# Editing a nanobody against a PknH-like domain

The target is a PknH-like extracellular domain-containing protein from Asanoa.

Target sequence: MRNQRRLQLATVGLAAVLTATGCTAAGPADAGGTGGGGGGGGMSAPVPSTSTAPATLPPLSARPVPDRAPTVIPVRAFMALPEEMRFGQIRVGTQFDRAVPPLCGGEFAAGRMAAATAAVVSAYQLRDEPSEGSLWPGVVYQTIRTYNGSGSAAFMRGLRADLASCTSFTRAGVPFRVRTAALSGVGDEALTIDLIQPQTDLPGNPIGGDQINRIVVIRVGDTVTILWDAPYENSSSKPAVVADFARRAVDTIHVWRS

Starting nanobody, numbered sequentially along the chain: QVQLVESGGGLVQAGGSLRLSCGASGTTFSIDIMGWYRQASGKQRELVASISDEGNTNYADSVKGRFTISRDNAKNTVYLQMNSLKPEDTAVYYCKALDITDQEPSFYWGQGTQVTVSS

Modelled complex:
Amino acid sequence: MRNQRRLQLATVGLAAVLTATGCTAAGPADAGGTGGGGGGGGMSAPVPSTSTAPATLPPLSARPVPDRAPTVIPVRAFMALPEEMRFGQIRVGTQFDRAVPPLCGGEFAAGRMAAATAAVVSAYQLRDEPSEGSLWPGVVYQTIRTYNGSGSAAFMRGLRADLASCTSFTRAGVPFRVRTAALSGVGDEALTIDLIQPQTDLPGNPIGGDQINRIVVIRVGDTVTILWDAPYENSSSKPAVVADFARRAVDTIHVWRS
Amino acid sequence: QVQLVESGGGLVQAGGSLRLSCGASGTTFSIDIMGWYRQASGKQRELVASISDEGNTNYADSVKGRFTISRDNAKNTVYLQMNSLKPEDTAVYYCKALDITDQEPSFYWGQGTQVTVSS
């Protein structure tokens, strides 16, 4: 509490687990092999999975989804903060378990259809609001996951179902409320999740009111990205800032997949 | 586990200077963000200055132009050069470190060092 780690959220040595998610890259290993053999048919579909192409026409991202999702997520797929907001070095990880927030438990599990997972964490500053009293620079996590088949849509459905029954939880004696809302106009589908807890001062004493930290979950084709704004100084997420992060995240995924 | 040790506090006359140091031990990696806070008697703790491992800095308006934060990444040590000190700068000064690991952010505070500026 004093000179200790302030936040030991799920500090589990899970990092050792299984970036072996790469094993899913071998899942439909010879899907091409089996699918490619259909030379004789009148309606020879060259690639079976192309039938999963999106029904709507987003601009340049309307291209058909490949049979297999990318197994490598390049650094350029992650959003870039504007230069004036950058405070610290971006760290790239493949096992940032804390890059997805713990809620009631298991809501953000990648699932076996995941083909790749990577995350970055960035420290940022607000140029025209350097401090709200004793505020530390903010931190934002971005996770990107790619999914085989209909895995990304299945993840979004599962998440919504889990969130329907996750409206509150307690961690380390702190009561949290969870508020979920659909977010229109962002990617193919998106939602916001607000984690609401009692406001405290820097030492941790209750001072009335709420602290609200925002998560945005966005699907773009076979890709899901999760943005978690995790301020350190007991400050709340600013909706306009998180909305800008969401827009940038979608834009860079579109560029990557074009 | 990371431990922070401050030094360099003391009594100084107004207009004088002090240099605070804070060394981090218990890690072989560079600490991502280090900074100084202060708390005057009866006041809330406030940010004085912070610095990233790339050298980006923030300063409280009340100290801009008088205080300079710097760091030695190889030693995980942060410094605060305090010039043109005023009685209003009297406070306990605390070092803070943020270590962003692949598990979760870890925050560390020092025990504080007293700075007293006499008129």

All structures and outcomes here were computed, and none was confirmed by experiment.

## 1. Pro105 to Ser

Pro105, in the nanobody's CDR3, rested against the target's Tyr141. Changing it to Ser was predicted to benefit binding, and this mutant became the parent. Ser105 only grazed target Gln8 and Tyr141, but the nanobody resettled: its Ile100 reached target Val139 and made a backbone hydrogen bond to Tyr141, while its Thr101 met target Arg91. Removing the rigid proline probably let the loop fit better.

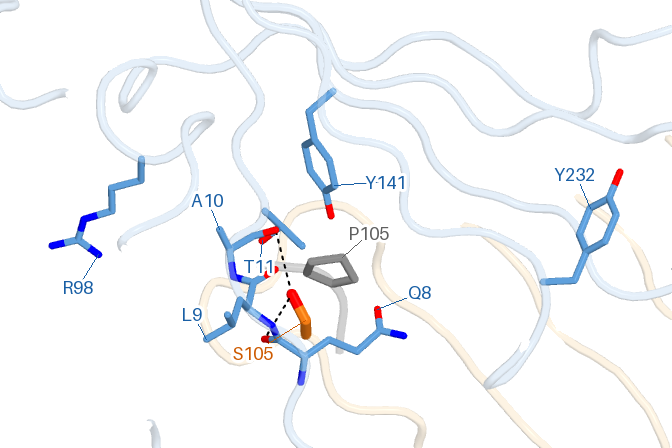
Pro105 to Ser near target Gln8 and Tyr141, with the old side chain gray, the new one orange and target residues blue. In every panel, a dashed line is a polar contact in that particular model; the description keeps to bonds found in a majority of the models.

## 2. Gly35 to Ser

Gly35, in CDR1, lightly touched the target's Trp136. Swapped into the parent, Ser severely impaired predicted binding and was dropped. No reliable complex emerged, so the cause is uncertain, but even a small side chain may crowd the space that the tryptophan needs.

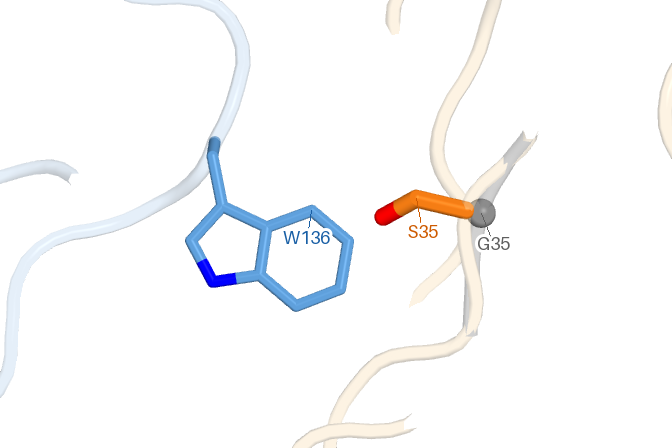
Gly35 to Ser beside target Trp136, laid onto the parent's pose.

## 3. Ser105 to Ala

The nanobody's Ser105 brushed target Gln8 and Tyr141. Replacing it with Ala gave a predicted affinity loss, so Ser stayed. Ala105 leaned on Tyr141, as proline had, while the nanobody's Ile100 lost its hold on Val139 and Tyr141, and its Leu98 left target Trp136. The loop's overall placement seemed to matter more than direct contact from position 105.

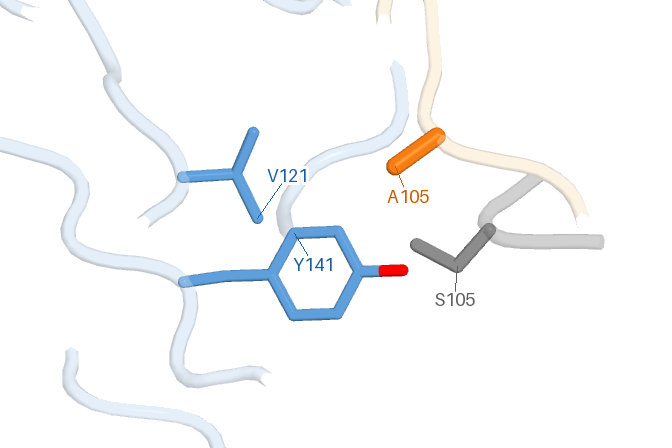
Ser105 to Ala near target Val121 and Tyr141, with the old binder laid onto the new pose.

## 4. Asp32 to Gln

Asp32, in CDR1, formed a salt bridge with the target's Arg91. The edit to Gln was predicted to be roughly neutral for binding and was not kept. Gln32 lay against Arg91 and hydrogen-bonded to the target backbone at Gln89. These contacts may have made up for the missing charge pair.

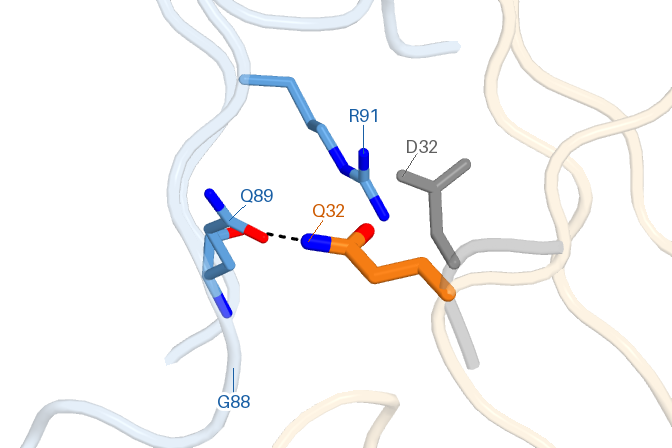
Asp32 to Gln beside target Gly88, Gln89 and Arg91.

## 5. Ile51 to Met, Ser52 to Pro, Asp102 to Asn

In CDR2, Ile51 skimmed the target's Phe87, while Ser52 sat against it and hydrogen-bonded to its backbone. Asp102, in CDR3, had no consistent partner. Together, the three edits sharply weakened predicted binding and were discarded. The complex could not be placed with confidence. Proline cannot donate serine's hydrogen bond and might distort CDR2, but its effect was not isolated.

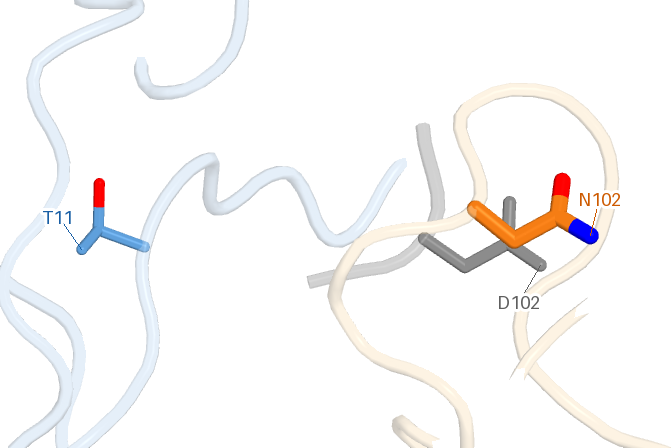
Asp102 to Asn near target Thr11.

## 6. Asn56 to Ile, Ile100 to Val

Asn56, in CDR2, touched the target's Phe87 and hydrogen-bonded to its backbone. The nanobody's Ile100 lay against target Arg91, Val121 and Val139, with a backbone bond to Tyr141. This mutant came out near parity in predicted affinity, and the parent stayed.

Ile56 still met Phe87, and Val100 still met Arg91 and Val121. Their other contacts disappeared, as did the bond from the nanobody's Ser52 to Phe87. Keeping the main nonpolar contacts may have been enough.

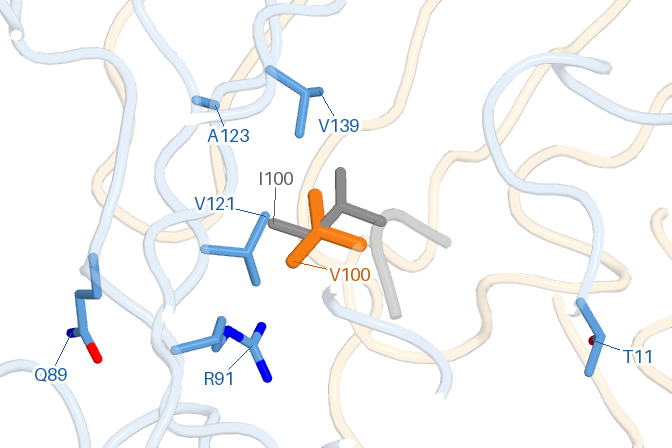
Ile100 to Val among target Arg91, Val121 and Val139.

## 7. Gly35 to Lys, Asn56 to Asp, Ser105 to Tyr

On the nanobody, Gly35 bordered target Trp136, Asn56 bonded to the Phe87 backbone, and Ser105 grazed Gln8 and Tyr141. The combination was predicted to be highly detrimental to binding and was dropped. It yielded no dependable structure. Since Ser alone had fared badly at position 35, the much larger Lys was a natural suspect, though the other edits could have contributed.

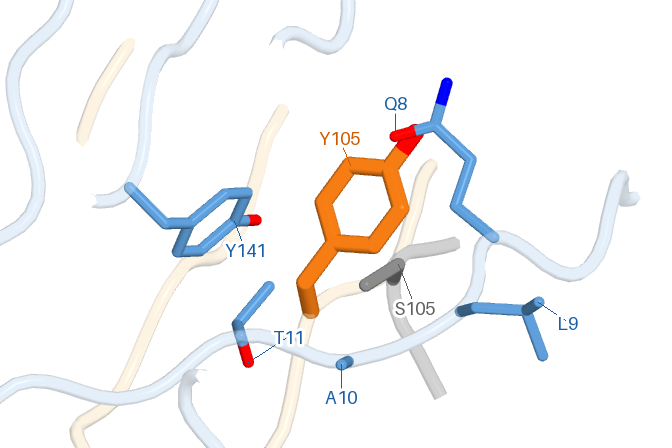
Ser105 to Tyr near target Gln8 and Tyr141, laid onto the parent's pose.

## 8. Asn56 to Lys, Phe107 to Tyr

The nanobody's Asn56 contacted target Phe87, and Phe107, in CDR3, rested on target Trp136. Swapped into the parent, the pair boosted predicted binding, making this the new parent.

Lys56 stayed against Phe87 and hydrogen-bonded to the target backbone at Arg86, while Tyr107 only brushed Trp136 and Glu233. Lysine can lay its carbon chain along a ring and still reach a polar partner, which may have suited this loop near the target's acidic Glu83. Neither edit was tested alone.

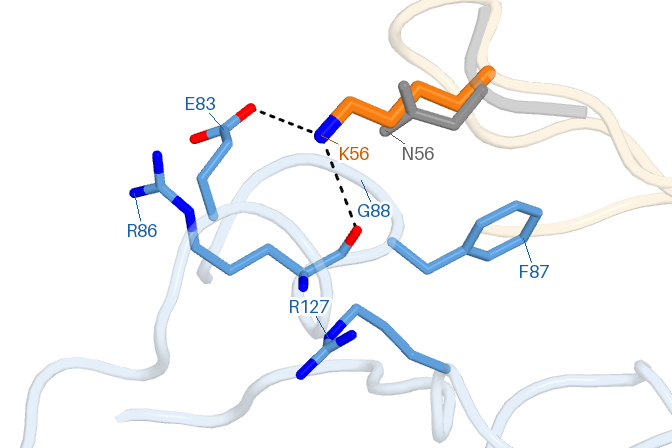
Asn56 to Lys near target Glu83, Arg86 and Phe87.

## 9. Thr101 to Val, Asp102 to Asn, Gln103 to Leu

In CDR3, Thr101 touched target Arg91, Asp102 had no steady partner, and Gln103 lay against target Arg98 and Ala99. The triple mutant showed a predicted affinity loss and was set aside. Val101 lost Arg91, Asn102 found nothing, and Leu103 retained only Arg98. Stripping polarity and negative charge from a loop near these arginines may have been costly.

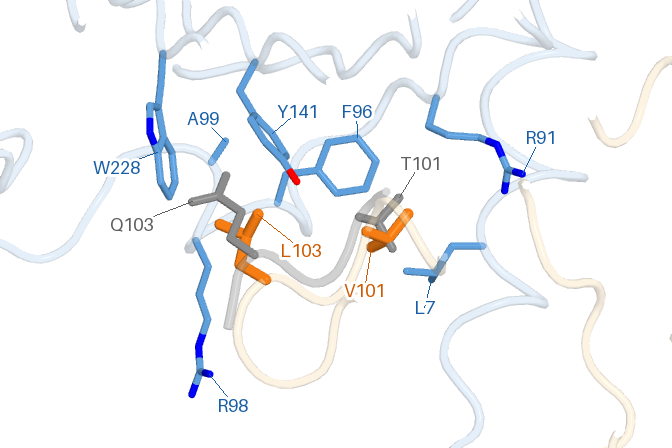
Thr101 to Val and Gln103 to Leu near target Arg91, Phe96 and Arg98.

## 10. Ile100 to Thr

The nanobody's Ile100 sat among target Arg91, Val121 and Val139. Relative to the parent, Thr was predicted to be very harmful to binding, so Ile remained. Thr100 kept only Val121. Valine, which has nearly the same shape as threonine, had been tolerated in mutant 6 alongside another edit. That suggested the trouble was a hydroxyl on a nonpolar patch, more than the smaller size.

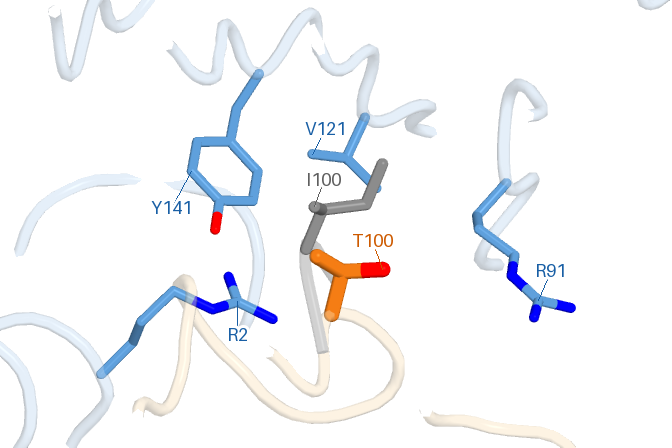
Ile100 to Thr near target Arg91, Val121 and Tyr141, with the old binder laid onto the new pose.

## 11. Phe29 to His, Gln103 to Leu

Phe29, in CDR1, made no lasting target contact, while the nanobody's Gln103 met target Arg98 and Ala99. These edits reduced predicted binding and were not kept. His29 also stayed clear of the target, and Leu103 merely grazed target Val17 and Gln95. The leucine apparently found no snug site, though His29 could also have disturbed the shape of CDR1.

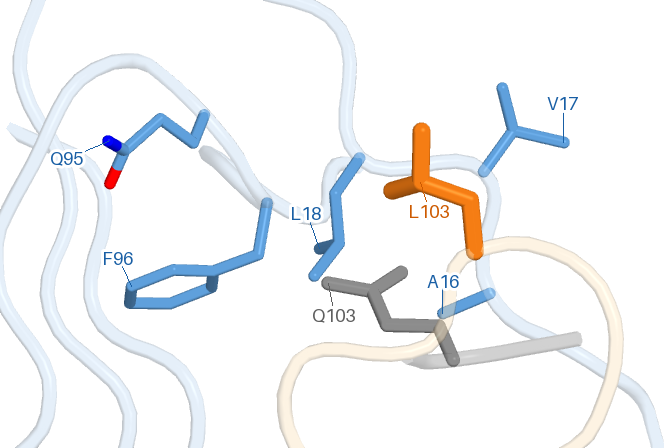
Gln103 to Leu near target Val17 and Gln95, with the old binder laid onto the new pose.

## 12. Glu54 to Asp, Gln103 to Leu, Tyr108 to Asn

Glu54, in CDR2, lay along target Gly88 and Gln89. In CDR3, Gln103 touched target Arg98 and Ala99, and Tyr108 had no regular partner. The mutant gave a predicted affinity gain and became the parent.

Asp54 kept the same neighbors and Asn108 brushed target Leu9, while Leu103 settled against target Val139 and Tyr141, a fitting surface for a greasy side chain. Target Arg91 gained a hydrogen bond from the nanobody's Ser30 and traded a salt bridge with Asp53 for one with Asp99. Leu103 had also appeared in two mutants predicted to be weaker, so any benefit from it probably depended on the accompanying edits.

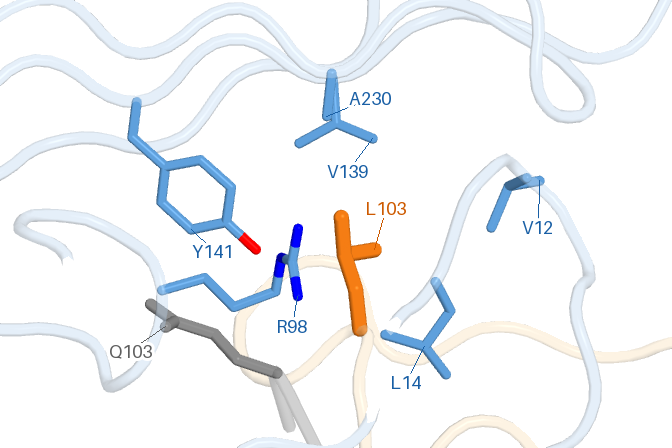
Gln103 to Leu near target Arg98, Val139 and Tyr141, with the old binder laid onto the new pose.

## 13. Ser52 to Asn, Asn58 to Tyr, Ser105 to Thr

In CDR2, Ser52 touched target Phe87, and Asn58 hydrogen-bonded to target Gln125 and Arg127 while contacting Leu135. The nanobody's Ser105 skimmed target Leu14. The combination was predicted to be strongly detrimental to binding and was dropped.

Asn52 bonded to the Phe87 backbone, Thr105 had no stable contact, and Tyr58 lay against Phe87 and Gln125 without asparagine's hydrogen bonds. The nanobody's Ile33 also came off target Trp136. The bulky ring may have displaced the binder, although the edits could not be separated.

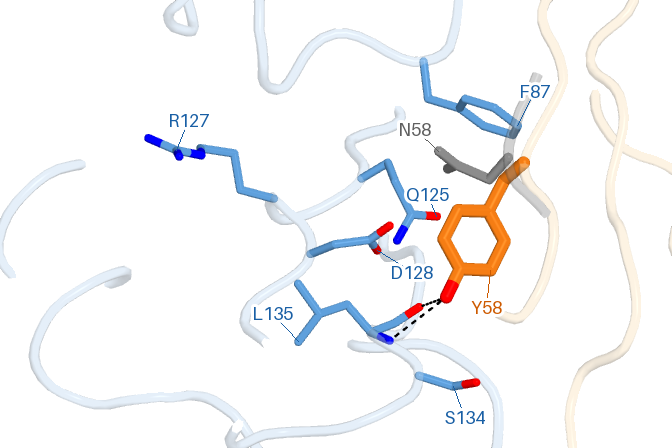
Asn58 to Tyr near target Phe87, Gln125, Arg127 and Leu135.

## 14. Asn58 to Tyr, Ser106 to Met

The nanobody's Asn58 bonded to target Gln125 and Arg127, and Ser106, in CDR3, grazed target Gln8 and Thr11. Swapped into the parent, the pair greatly impaired predicted binding and was discarded.

Met106 reached target Val139, while Tyr58 moved against target Gly133, Ser134 and Leu135, again without the hydrogen bonds. Nearby, the nanobody's Asp53 and Lys56 lost backbone bonds to the target. Two large losses sharing Tyr58 suggested that this site prefers a compact polar residue, though Tyr was never tried alone.

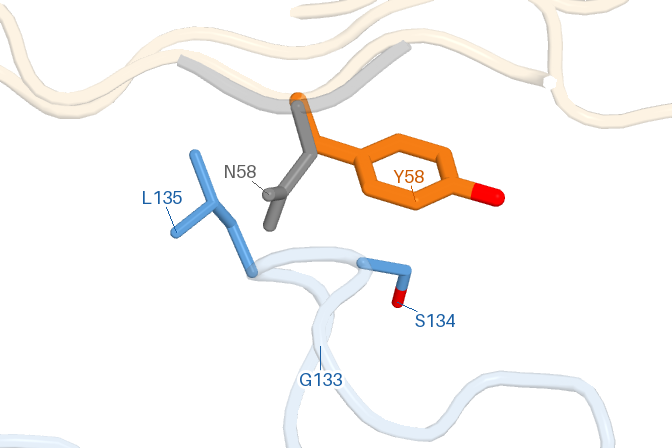
Asn58 to Tyr beside target Gly133, Ser134 and Leu135, with the old binder laid onto the new pose.

## 15. Ser50 to Arg

Ser50, in CDR2, touched target Trp136 and hydrogen-bonded to the backbone of Leu135. With Arg here, predicted affinity was about level, and the parent was retained. Arg50 spread across target Phe87, Trp136 and Pro137, hydrogen-bonded to Tyr232 and formed a salt bridge with Glu233. However, the nanobody's Leu47 left target Leu135 and its Leu98 left Trp136, so the gains and losses plausibly canceled.

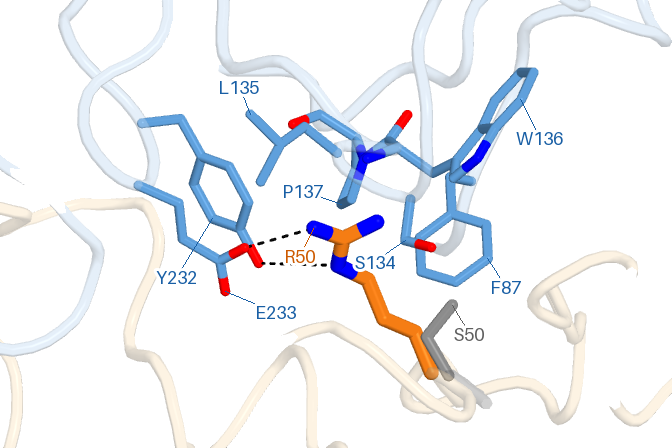
Ser50 to Arg among target Phe87, Trp136, Tyr232 and Glu233.

## 16. Ile33 to Phe

Ile33, in CDR1, nestled against target Phe87, Trp136 and Pro137. The edit to Phe was predicted to be very damaging to binding, so Ile stayed. Phe33 touched the same residues, but the nanobody shifted: its Tyr37 came off Trp136, and its Ser30 and Asp53 lost hydrogen bonds to target Arg91 and Gln89, respectively. The ring was probably too large for a space that isoleucine already filled.

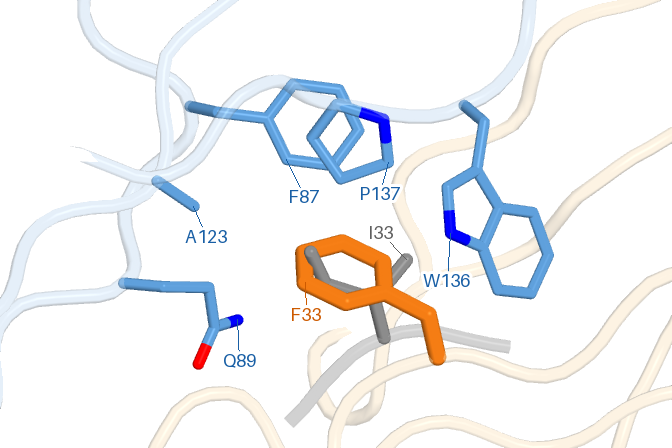
Ile33 to Phe among target Phe87, Trp136 and Pro137.

## 17. Asp54 to Met, Thr101 to Val

The nanobody's Asp54 lay along target Gly88 and Gln89, and its Thr101 against target Arg91 and Phe96. The pair lowered predicted binding and was not kept. Both new side chains retained those neighbors, while the nanobody's Ser30 lost its bond to Arg91 and its Ser52 gained one to the Phe87 backbone. These contacts did not clearly explain the loss, though Val101 had also been part of the setback in mutant 9.

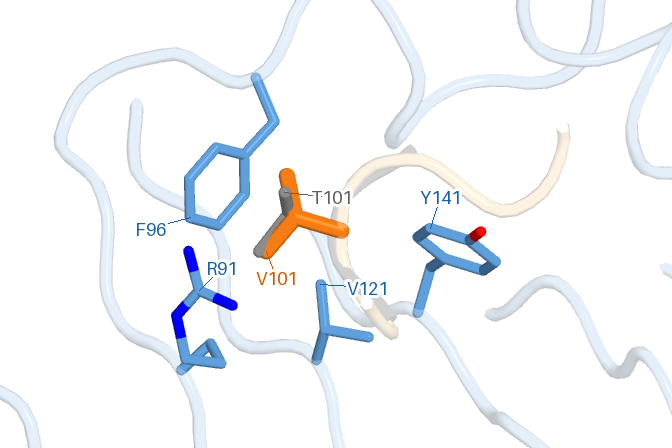
Thr101 to Val beside target Arg91 and Phe96.

## What this target wants

The best design was mutant 12, carrying Glu54 to Asp, Asn56 to Lys, Gln103 to Leu, Pro105 to Ser, Phe107 to Tyr and Tyr108 to Asn. Its interface was modelled with confidence, and its predicted binding was far better than the starting nanobody's.

Final sequence: QVQLVESGGGLVQAGGSLRLSCGASGTTFSIDIMGWYRQASGKQRELVASISDDGKTNYADSVKGRFTISRDNAKNTVYLQMNSLKPEDTAVYYCKALDITDLESSYNWGQGTQVTVSS

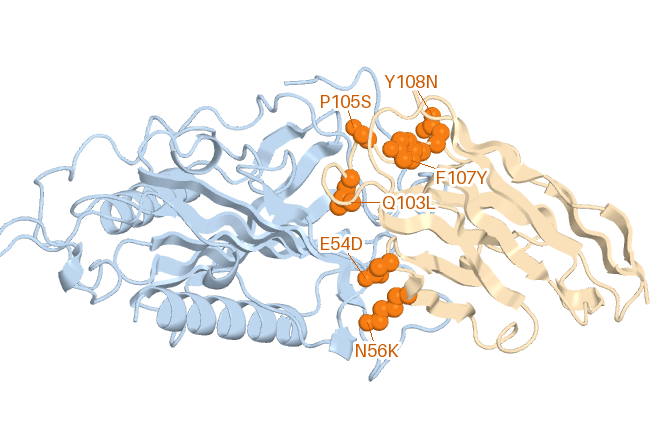
The final complex, with the target pale blue, the nanobody pale orange and side chains that differ from the start as orange spheres.

The predictions favored a close fit around the target's Phe87 and Trp136. The nanobody's Ile33 touched both, and its Tyr37, Leu47, Ser50, Lys96 and Leu98 surrounded the tryptophan. A second nonpolar patch, target Val121, Val139 and Tyr141, suited an aliphatic residue at nanobody position 100 and, in the right context, Leu103. Ser105 appeared to help by letting CDR3 settle there.

Around these patches, the models favored complementary polar groups. The nanobody's Ser30, Asp32 and Asp99 engaged target Arg91, although Gln could stand in at 32. Its Glu104 paired with target Arg98 and Arg171, its Lys56 with Glu83, and its Asn58 with Gln125 and Arg127.

The clearest things to avoid, according to the predictions, were a side chain at nanobody position 35, an aromatic ring at 33 and a polar residue such as Thr at 100. Tyr58 and Val101 also looked unfavorable, but appeared only alongside other edits. New contacts brought little when they displaced existing ones.